A phenylalanine sits in a loop of the target, a DUF2283 domain-containing protein from a Thermoprotei archaeon, and offers its ring to a three-helix minibinder of 73 residues. Every structure and every effect on binding described here is computed, not measured.

Target sequence: MRVMYDNRHDILYLIFKEDHAHDTVEVCEDVYVEFNERGEVIGIEIWRASELIIRPIVSEIAKEIQSFLVKVNKINK

Starting binder: RSPEEAFEAIFRQLNEQLREAGVSEGDREAFEEFYERELRRARREREGSLVPLLALVLFYDRLLREARAEQRQ

The two are predicted to dock like this:
């Protein structure tokens, strides 16, 4: 897998295979999966990657921080 | 092809690539269990497919890198 980032358009490309795109599926807003004629995944495009990648990561970190704070409160009684 | 079908297609292809690279059966089983868990979580929480997709791709990349490092020893 090769990873390329286009900082002008904020697009992250995940490249699994160099081939011609036959089908493209939008799996969610701004995320596209490309398939060749054999049905193999050749690439994934993530538009607005800085926003879309960072937001989910921050959300998961926040959940873990909240869980840790609950534990600290119980210990500090 | 639906988003869920696309997610499955990605899993199948990445799993095959792990096998071709000589990744152990145990690690491939862990990869499949991870996929199944993330799929169930996404259905339950109605989150977009981006987080499970990235997590799967990162797990795949780690397993592949570890297998390649072992072959160089």
């Amino acid at each position: 897998m090769r990873v390329m980032y286009d900082n002008r358009h904020d697009i992250l490309y995940l490249i699994f295979k160099e081939d011609h795109a036959h089908d493209t599926v939008e799996v969610c807003e701004d995320v596209y999966v490309e398939f060749n004629e054999r049905g193999e995944v050749i690439g994934i495009e993530i538009w607005r990657a800085s926003e879309l990648i960072i937001r989910p990561i921050v959300s998961e970190i926040a959940k873990e921080i909240q869980s840790f704070l609950v534990k600290v409160n119980k210990i500090n009684k | 092809r639906s988003p869920e079908e696309a997610f499955e297609a990605i899993f199948r292809q990445l799993n095959e690539q792990l096998r071709e690279a000589g990744v152990s059966e145990g690690d491939r089983e862990a990869f499949e269990e991870f996929y199944e868990r993330e799929l169930r979580r996404a259905r339950r929480e109605r989150e977009g497919s981006l987080v499970p997709l990235l997590a799967l791709v990162l797990f795949y990349d780690r397993l592949l890198r570890e297998a390649r490092a072992e072959q160089r020893q």

That phenylalanine is target F16. At the start, the binder's first helix lies along target V25, V27, F35 and V41, while its third reaches target M1, I44 and L52, and both meet the ring. Residues belong to the binder unless labelled as the target's.

## Trial 1: R1A, Q13Y, E47I, L53E

R1 lies against target V25 and F35, and Q13 touches target E40 and V41, hydrogen-bonding to the valine's backbone. E47 sits near the like charge of target E60, and L53 meets target I44. The variant is a poorer predicted binder, with no reliable placement on the target. Putting a carboxylate against isoleucine is one plausible cost among the four substitutions.

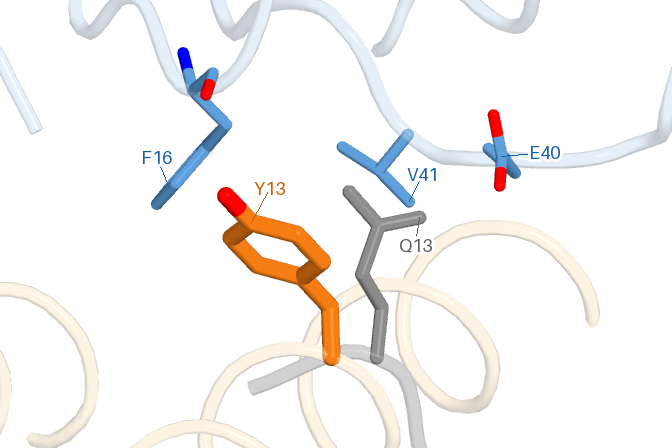
Q13Y on the earlier design's pose near target F16, E40 and V41, with the old side chain gray, the new one orange and target residues blue. Throughout, dashed lines are the polar contacts of just the one model drawn; the text follows the consensus of the predictions, so the two can differ.

## Trial 2: P3F, A6M, D61V

In the first helix, P3 touches target V27 and A6 touches target V25 and F35. In the third, D61 meets target M1. The result is a poorer predicted binder whose position is uncertain. The larger side chains at 3 and 6 may crowd a close fit, though D61V could equally be responsible.

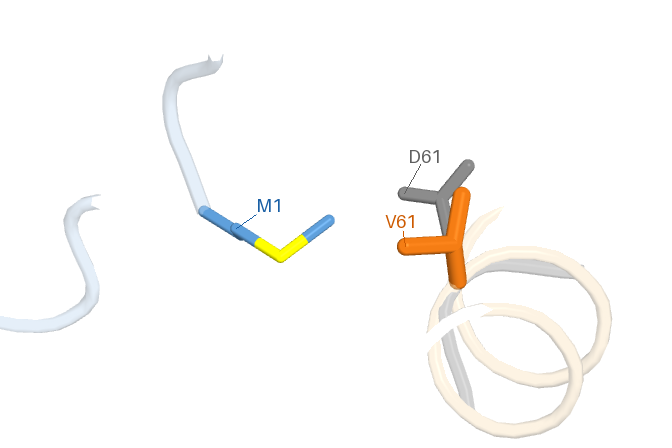
D61V on the earlier design's pose, with target M1.

## Trial 3: P3M, A6R, Y60W

P3 and A6, facing target V27, V25 and F35, change alongside Y60, which grazes target M1 and F16. This too is a poorer predicted binder, and no dependable pose emerges. All three side chains grow, and arginine brings charge to a hydrophobic patch, so crowding or charge burial may contribute.

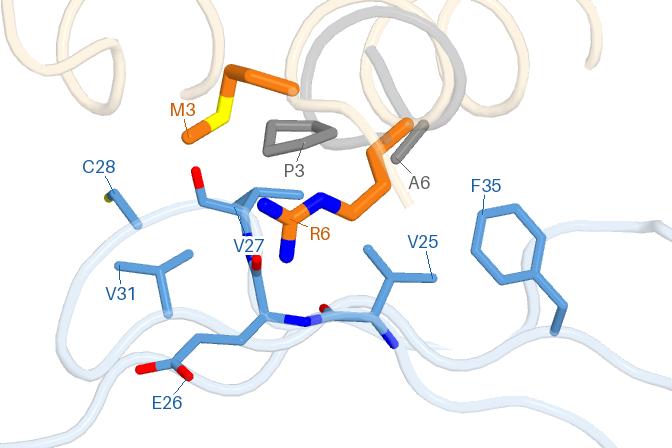
A6R and P3M on the earlier design's pose, with target V25, V27 and F35 among the residues drawn.

## Trial 4: Q13H, L53F, V57T

Q13 bonds to the backbone of target V41, L53 touches target I44, and V57 rests against target M1 and F16. The combination is a poorer predicted binder, without a trustworthy complex. Threonine keeps valine's shape but puts a hydroxyl among nonpolar neighbours, and the two new rings may fit awkwardly.

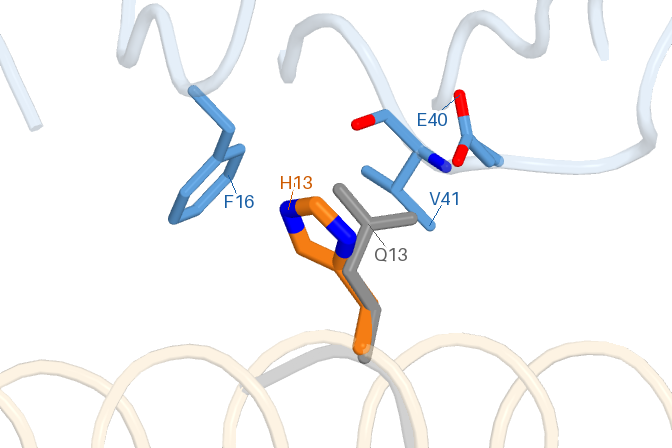
Q13H on the earlier design's pose, with target F16, E40 and V41.

## Trial 5: I10L

I10, in the first helix, touches target V33 and V41. This single substitution gives a better predicted binder and becomes the best design so far.

L10 keeps target V41 and trades target V33 for F16 and I44. Leucine branches farther from the backbone, which probably helps it reach this hydrophobic cluster. F7 and R43 gain contacts with target V27, and V57 with target L14, while Q13 loses its hydrogen bond and its contact with target E40.

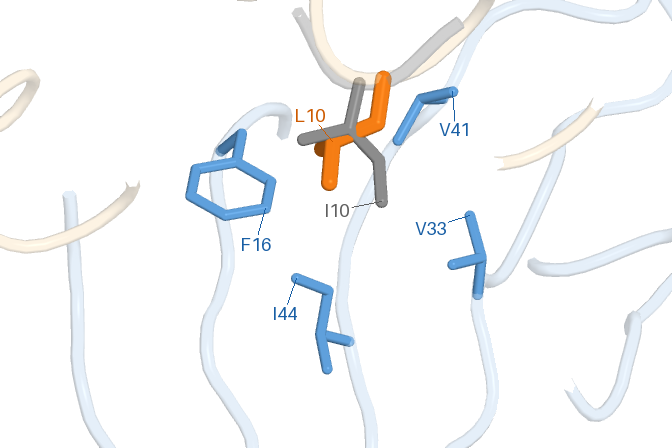
I10L with target F16, V33, V41 and I44.

## Trial 6: R1P, S49K, D61E

R1 now touches target F35, S49 brushes target C28, and D61 both contacts target M1 and hydrogen-bonds to its backbone. Against the I10L design, this is a poorer predicted binder, and its pose is unresolved. Glutamate's extra methylene could misplace that hydrogen bond, but the substitution is not isolated.

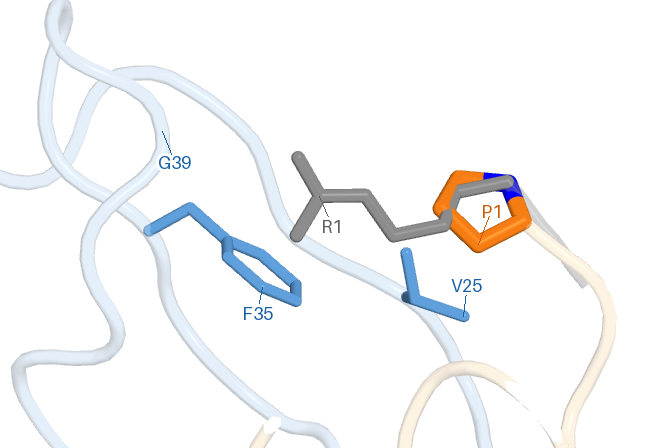
R1P on the earlier design's pose, with target V25, F35 and G39.

## Trial 7: R1M, Q13R, L53W, Y60K

R1, Q13, L53 and Y60 lie against target F35, V41, I44 and F16, respectively. Replacing them yields a far poorer predicted binder that cannot be reliably placed. Two new charges face nonpolar residues, and tryptophan may be too bulky beside target I44.

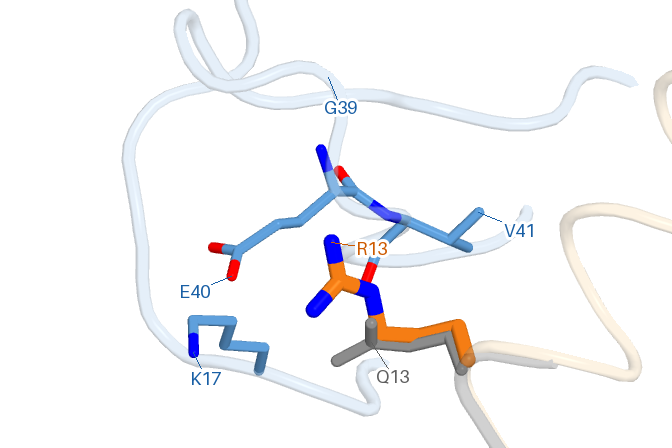
Q13R on the earlier design's pose, with target K17, G39, E40 and V41.

## Trial 8: D61P

D61 sits within the third helix, hydrogen-bonded to the backbone of target M1. With proline there, the design is a far poorer predicted binder and has no credible pose. This one substitution accounts for the loss. Like valine and glutamate, proline cannot reproduce aspartate's short polar reach, and it probably also distorts the helix because it lacks a backbone NH.

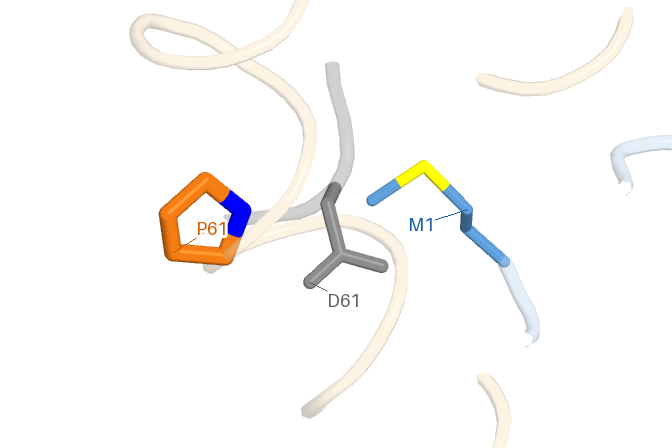
D61P on the earlier design's pose, with target M1.

## Trial 9: R1Q, Q17L, S49P, L64S

R1 touches target F35, and Q17 hydrogen-bonds to the backbone of target F16. S49 and L64 only skim target C28 and M1. The outcome is a far poorer predicted binder, with its placement in doubt. Leucine cannot make Q17's side-chain hydrogen bond, and proline may disturb the start of the third helix.

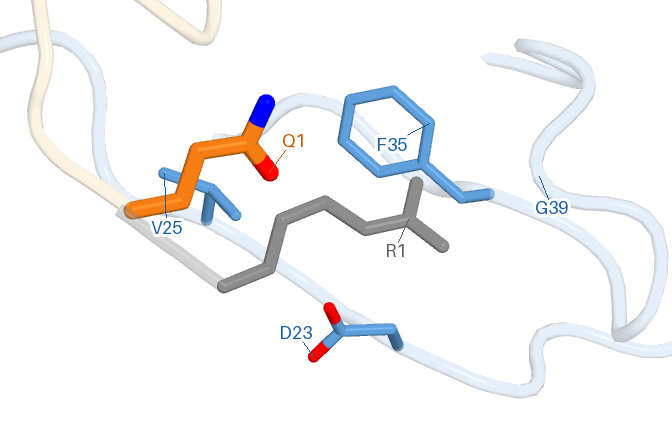
R1Q with target D23, V25, F35 and G39.

## Trial 10: R1P, D27S, S49K, L53I

R1 meets target F35, S49 brushes target C28 and L53 touches target I44, while D27, in the second helix, has no stable partner. Together the substitutions make a better predicted binder, and all four are carried forward.

The pose shifts. P1 touches target D23 and F35, I53 keeps target I44, K49 grazes target I54, and S27 remains free. Q13 recovers its hydrogen bond, and E47 and V51 reach target R55 and C28, although A6, F7 and L10 each lose a contact. Position 53 may favor a medium aliphatic side chain. Since R1P and S49K also appear in trial 6, D61E looks more suspect there.

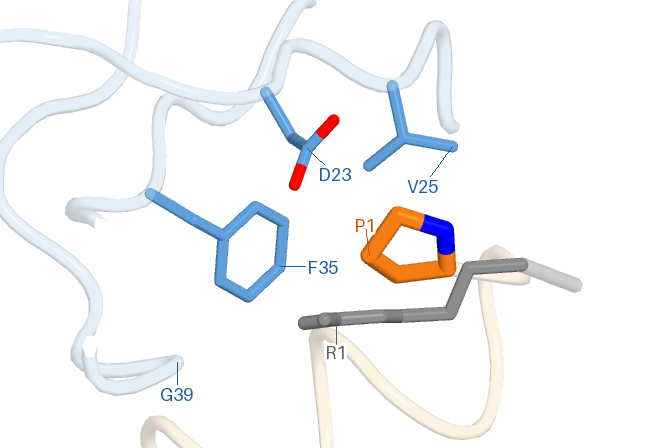
R1P with target D23, V25, F35 and G39.

## Trial 11: P1L, P3I, A6V, Q13R

P1 lies against target D23 and F35, P3 against target V27, and A6 against target V33 and F35. Q13 bonds to the backbone of target V41. The variant is a far poorer predicted binder, lacking a convincing pose. Enlarging positions 3 and 6 again accompanies a loss, suggesting limited room, though Q13R confounds the comparison.

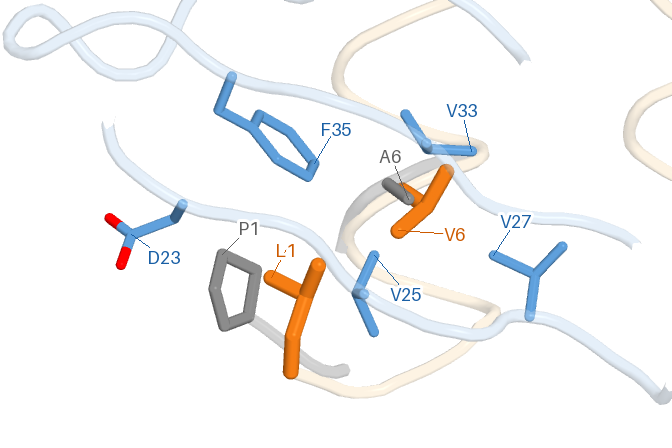
A6V and P1L on the earlier design's pose, with target D23, V25, V27, V33 and F35.

## Trial 12: P1F, L10K, L58M, R65K

P1 touches target D23 and F35, L10 touches target F16 and V41, and L58 meets target P56, I57 and I61. R65 forms a salt bridge with target E60. A far poorer predicted binder results, with no well-defined complex. L10K is a natural suspect, since it places a charge in the hydrophobic cluster.

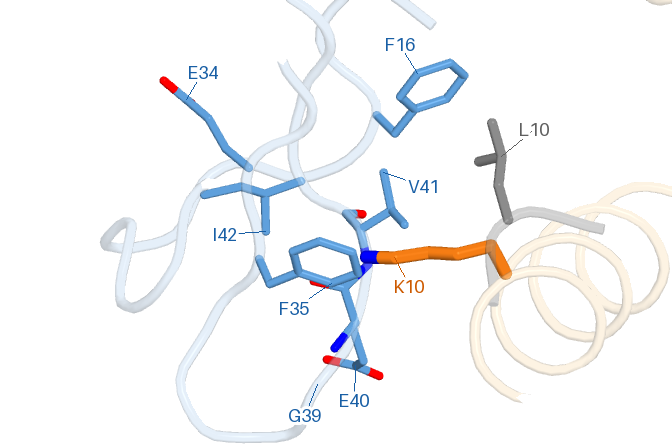
L10K on the earlier design's pose, with target F16 and V41 among the residues drawn.

## Trial 13: E33Q, F59T, R65T

Neither E33, in the second helix, nor F59, in the third, has a lasting target contact, while R65 pairs with target E60. This is a poorer predicted binder.

In a shifted pose, Q33 hydrogen-bonds to target K71, T59 touches target F68, and L50 and V57 gain target V31 and F16. However, the salt bridge disappears, P1 loses both partners and A6 loses target V33. Those losses may outweigh the gains.

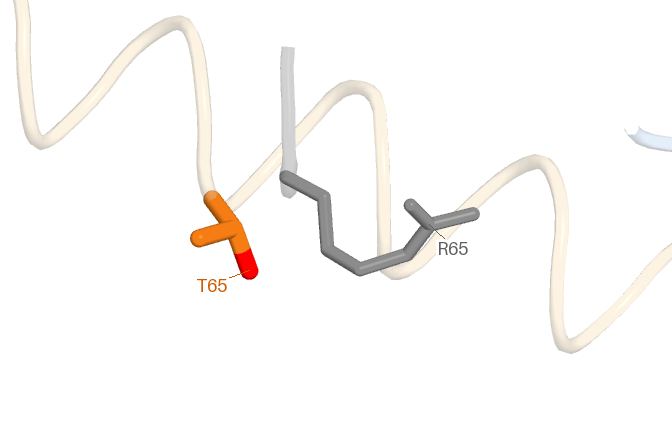
R65T with the old binder laid onto the new pose, and no target residue close enough to draw.

## Trial 14: F7L, R40E, D61E

F7 and R40 have no persistent target partners. D61 now touches target I61 and lies near the like charge of target E60. The substitutions produce a far poorer predicted binder.

The binder shifts, with E61 meeting target M1 and L7 and E40 still unengaged. A6 trades target V33 for V25, A9 and K49 gain contacts, and P1 and E47 each lose one. These exchanges do not explain so large a drop, although D61E recurs from trial 6.

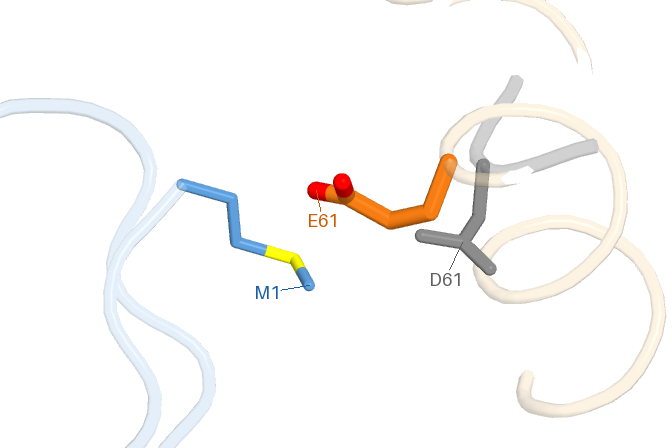
D61E with the old binder laid onto the new pose, beside target M1.

## Trial 15: F7L, A9I, L58I

F7 has no regular partner, A9 skims target F35, G39 and V41, and L58 touches target P56, I57 and I61. This set gives a better predicted binder and becomes the best design so far.

The pose moves, bringing L7 against target V27, I9 against target F35, and I58 against target V58, I61 and I65. L10 regains target I44 and E33 reaches target F68, while P1 and E47 each lose a contact. Better hydrophobic fit along both helices is a likely reason, with the credit undivided. F7L, shared with trial 14, is evidently tolerable in this company.

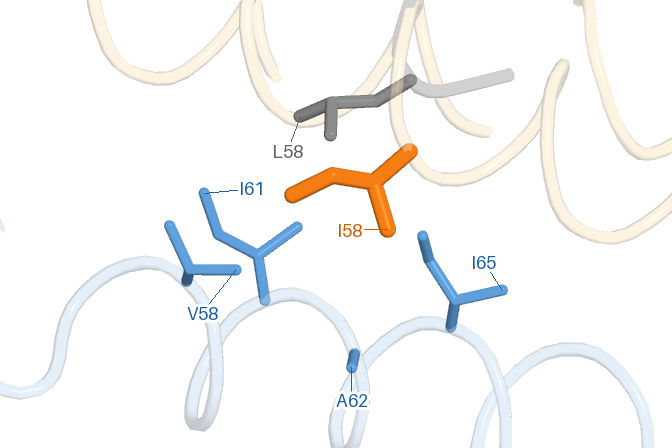
L58I with the old binder laid onto the new pose, beside target V58, I61, A62 and I65.

## Trial 16: A30Y, E33D, L50D

In the second helix, A30 grazes target F68 and L69, and E33 touches target F68. In the third, L50 meets target I46. The variant is a better predicted binder, and all three substitutions are kept.

Y30 lies against target F68 and hydrogen-bonds to target E64, using both ring and hydroxyl. D50 touches target L52 and forms a salt bridge with target R55, while D33 disengages. S27 reaches target F68, R37 pairs with target E64, and F34 trades target F68 for I61, which V51 and L54 release. Matching polar partners beside hydrophobic contacts probably helps, though no substitution is tested alone.

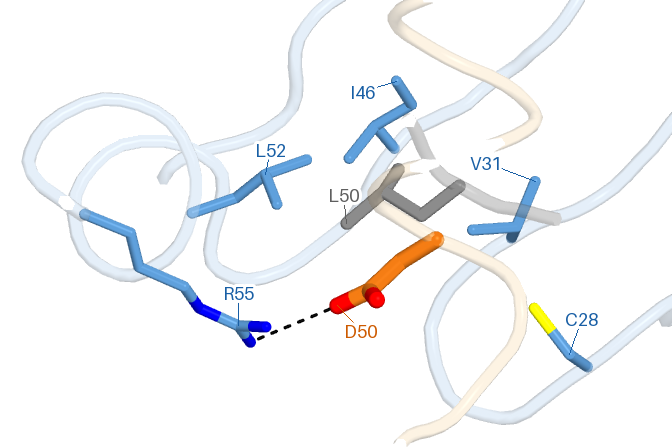
L50D with target C28, V31, I46, L52 and R55.

## Trial 17: Q13I, R41L, V51F, F59Y

Q13 bonds to the backbone of target V41, R41 and V51 both touch target I57, and F59 lies against target I65 and F68. The result is a far poorer predicted binder, with no secure placement. Isoleucine cannot supply Q13's hydrogen bond, and the added ring at 51 or hydroxyl at 59 may not fit.

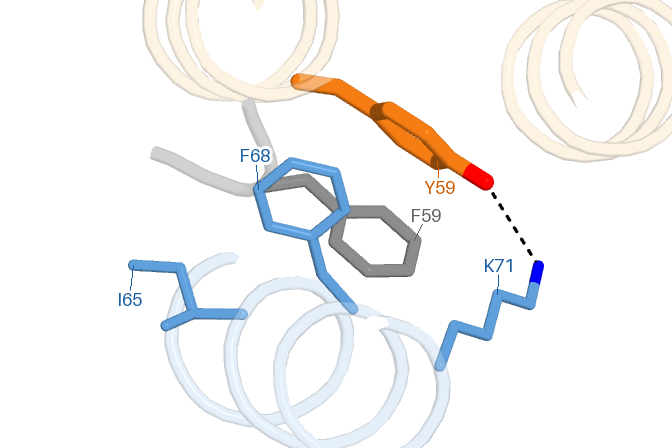
F59Y with target I65, F68 and K71.

## The best design and what the target favors

The trial 16 design is best overall, a far better predicted binder than the start, with a confidently modelled interface. It carries R1P, F7L, A9I, I10L, D27S, A30Y, E33D, S49K, L50D, L53I and L58I.

Final binder: PSPEEALEILFRQLNEQLREAGVSEGSREYFEDFYERELRRARREREGKDVPILALVIFYDRLLREARAEQRQ

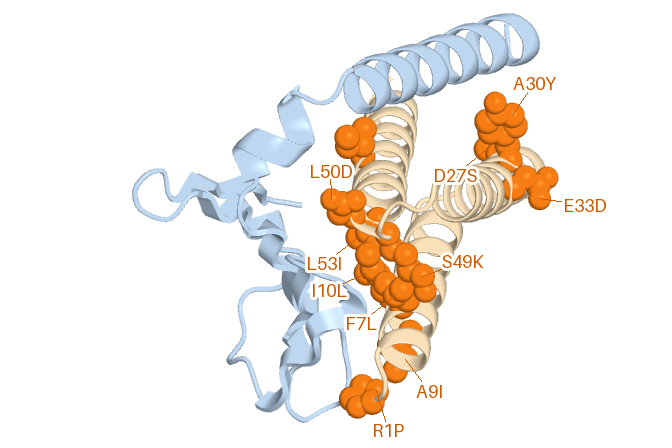
The final complex, with the target pale blue, the binder pale orange and side chains that differ from the start as orange spheres.

The predictions favor nonpolar cover for target F16 and its neighbours, supplied by L10, L14, V57 and the ring of Y60. Leucine at 10 is the only improvement shown in isolation. Along target V25, V27 and F35, they favor compact P1, P3 and A6 beside aliphatic L7 and I9.

The target's helical face, including I61, I65 and F68, is predicted to suit aromatic Y30, F34 and F59, together with aliphatic I58. Polar groups have specific modelled partners: Y30 and R37 with target E64, D50 with target R55, R62 with target Q66, and Q13 with the backbone of target V41.

The predictions argue most directly against proline at 61, where aspartate is the safest choice. They also discourage enlarging 3 and 6, replacing Q13 or F59, putting charge at 10, and putting charge or a ring at 53, although each of those warnings comes from substitutions made in groups.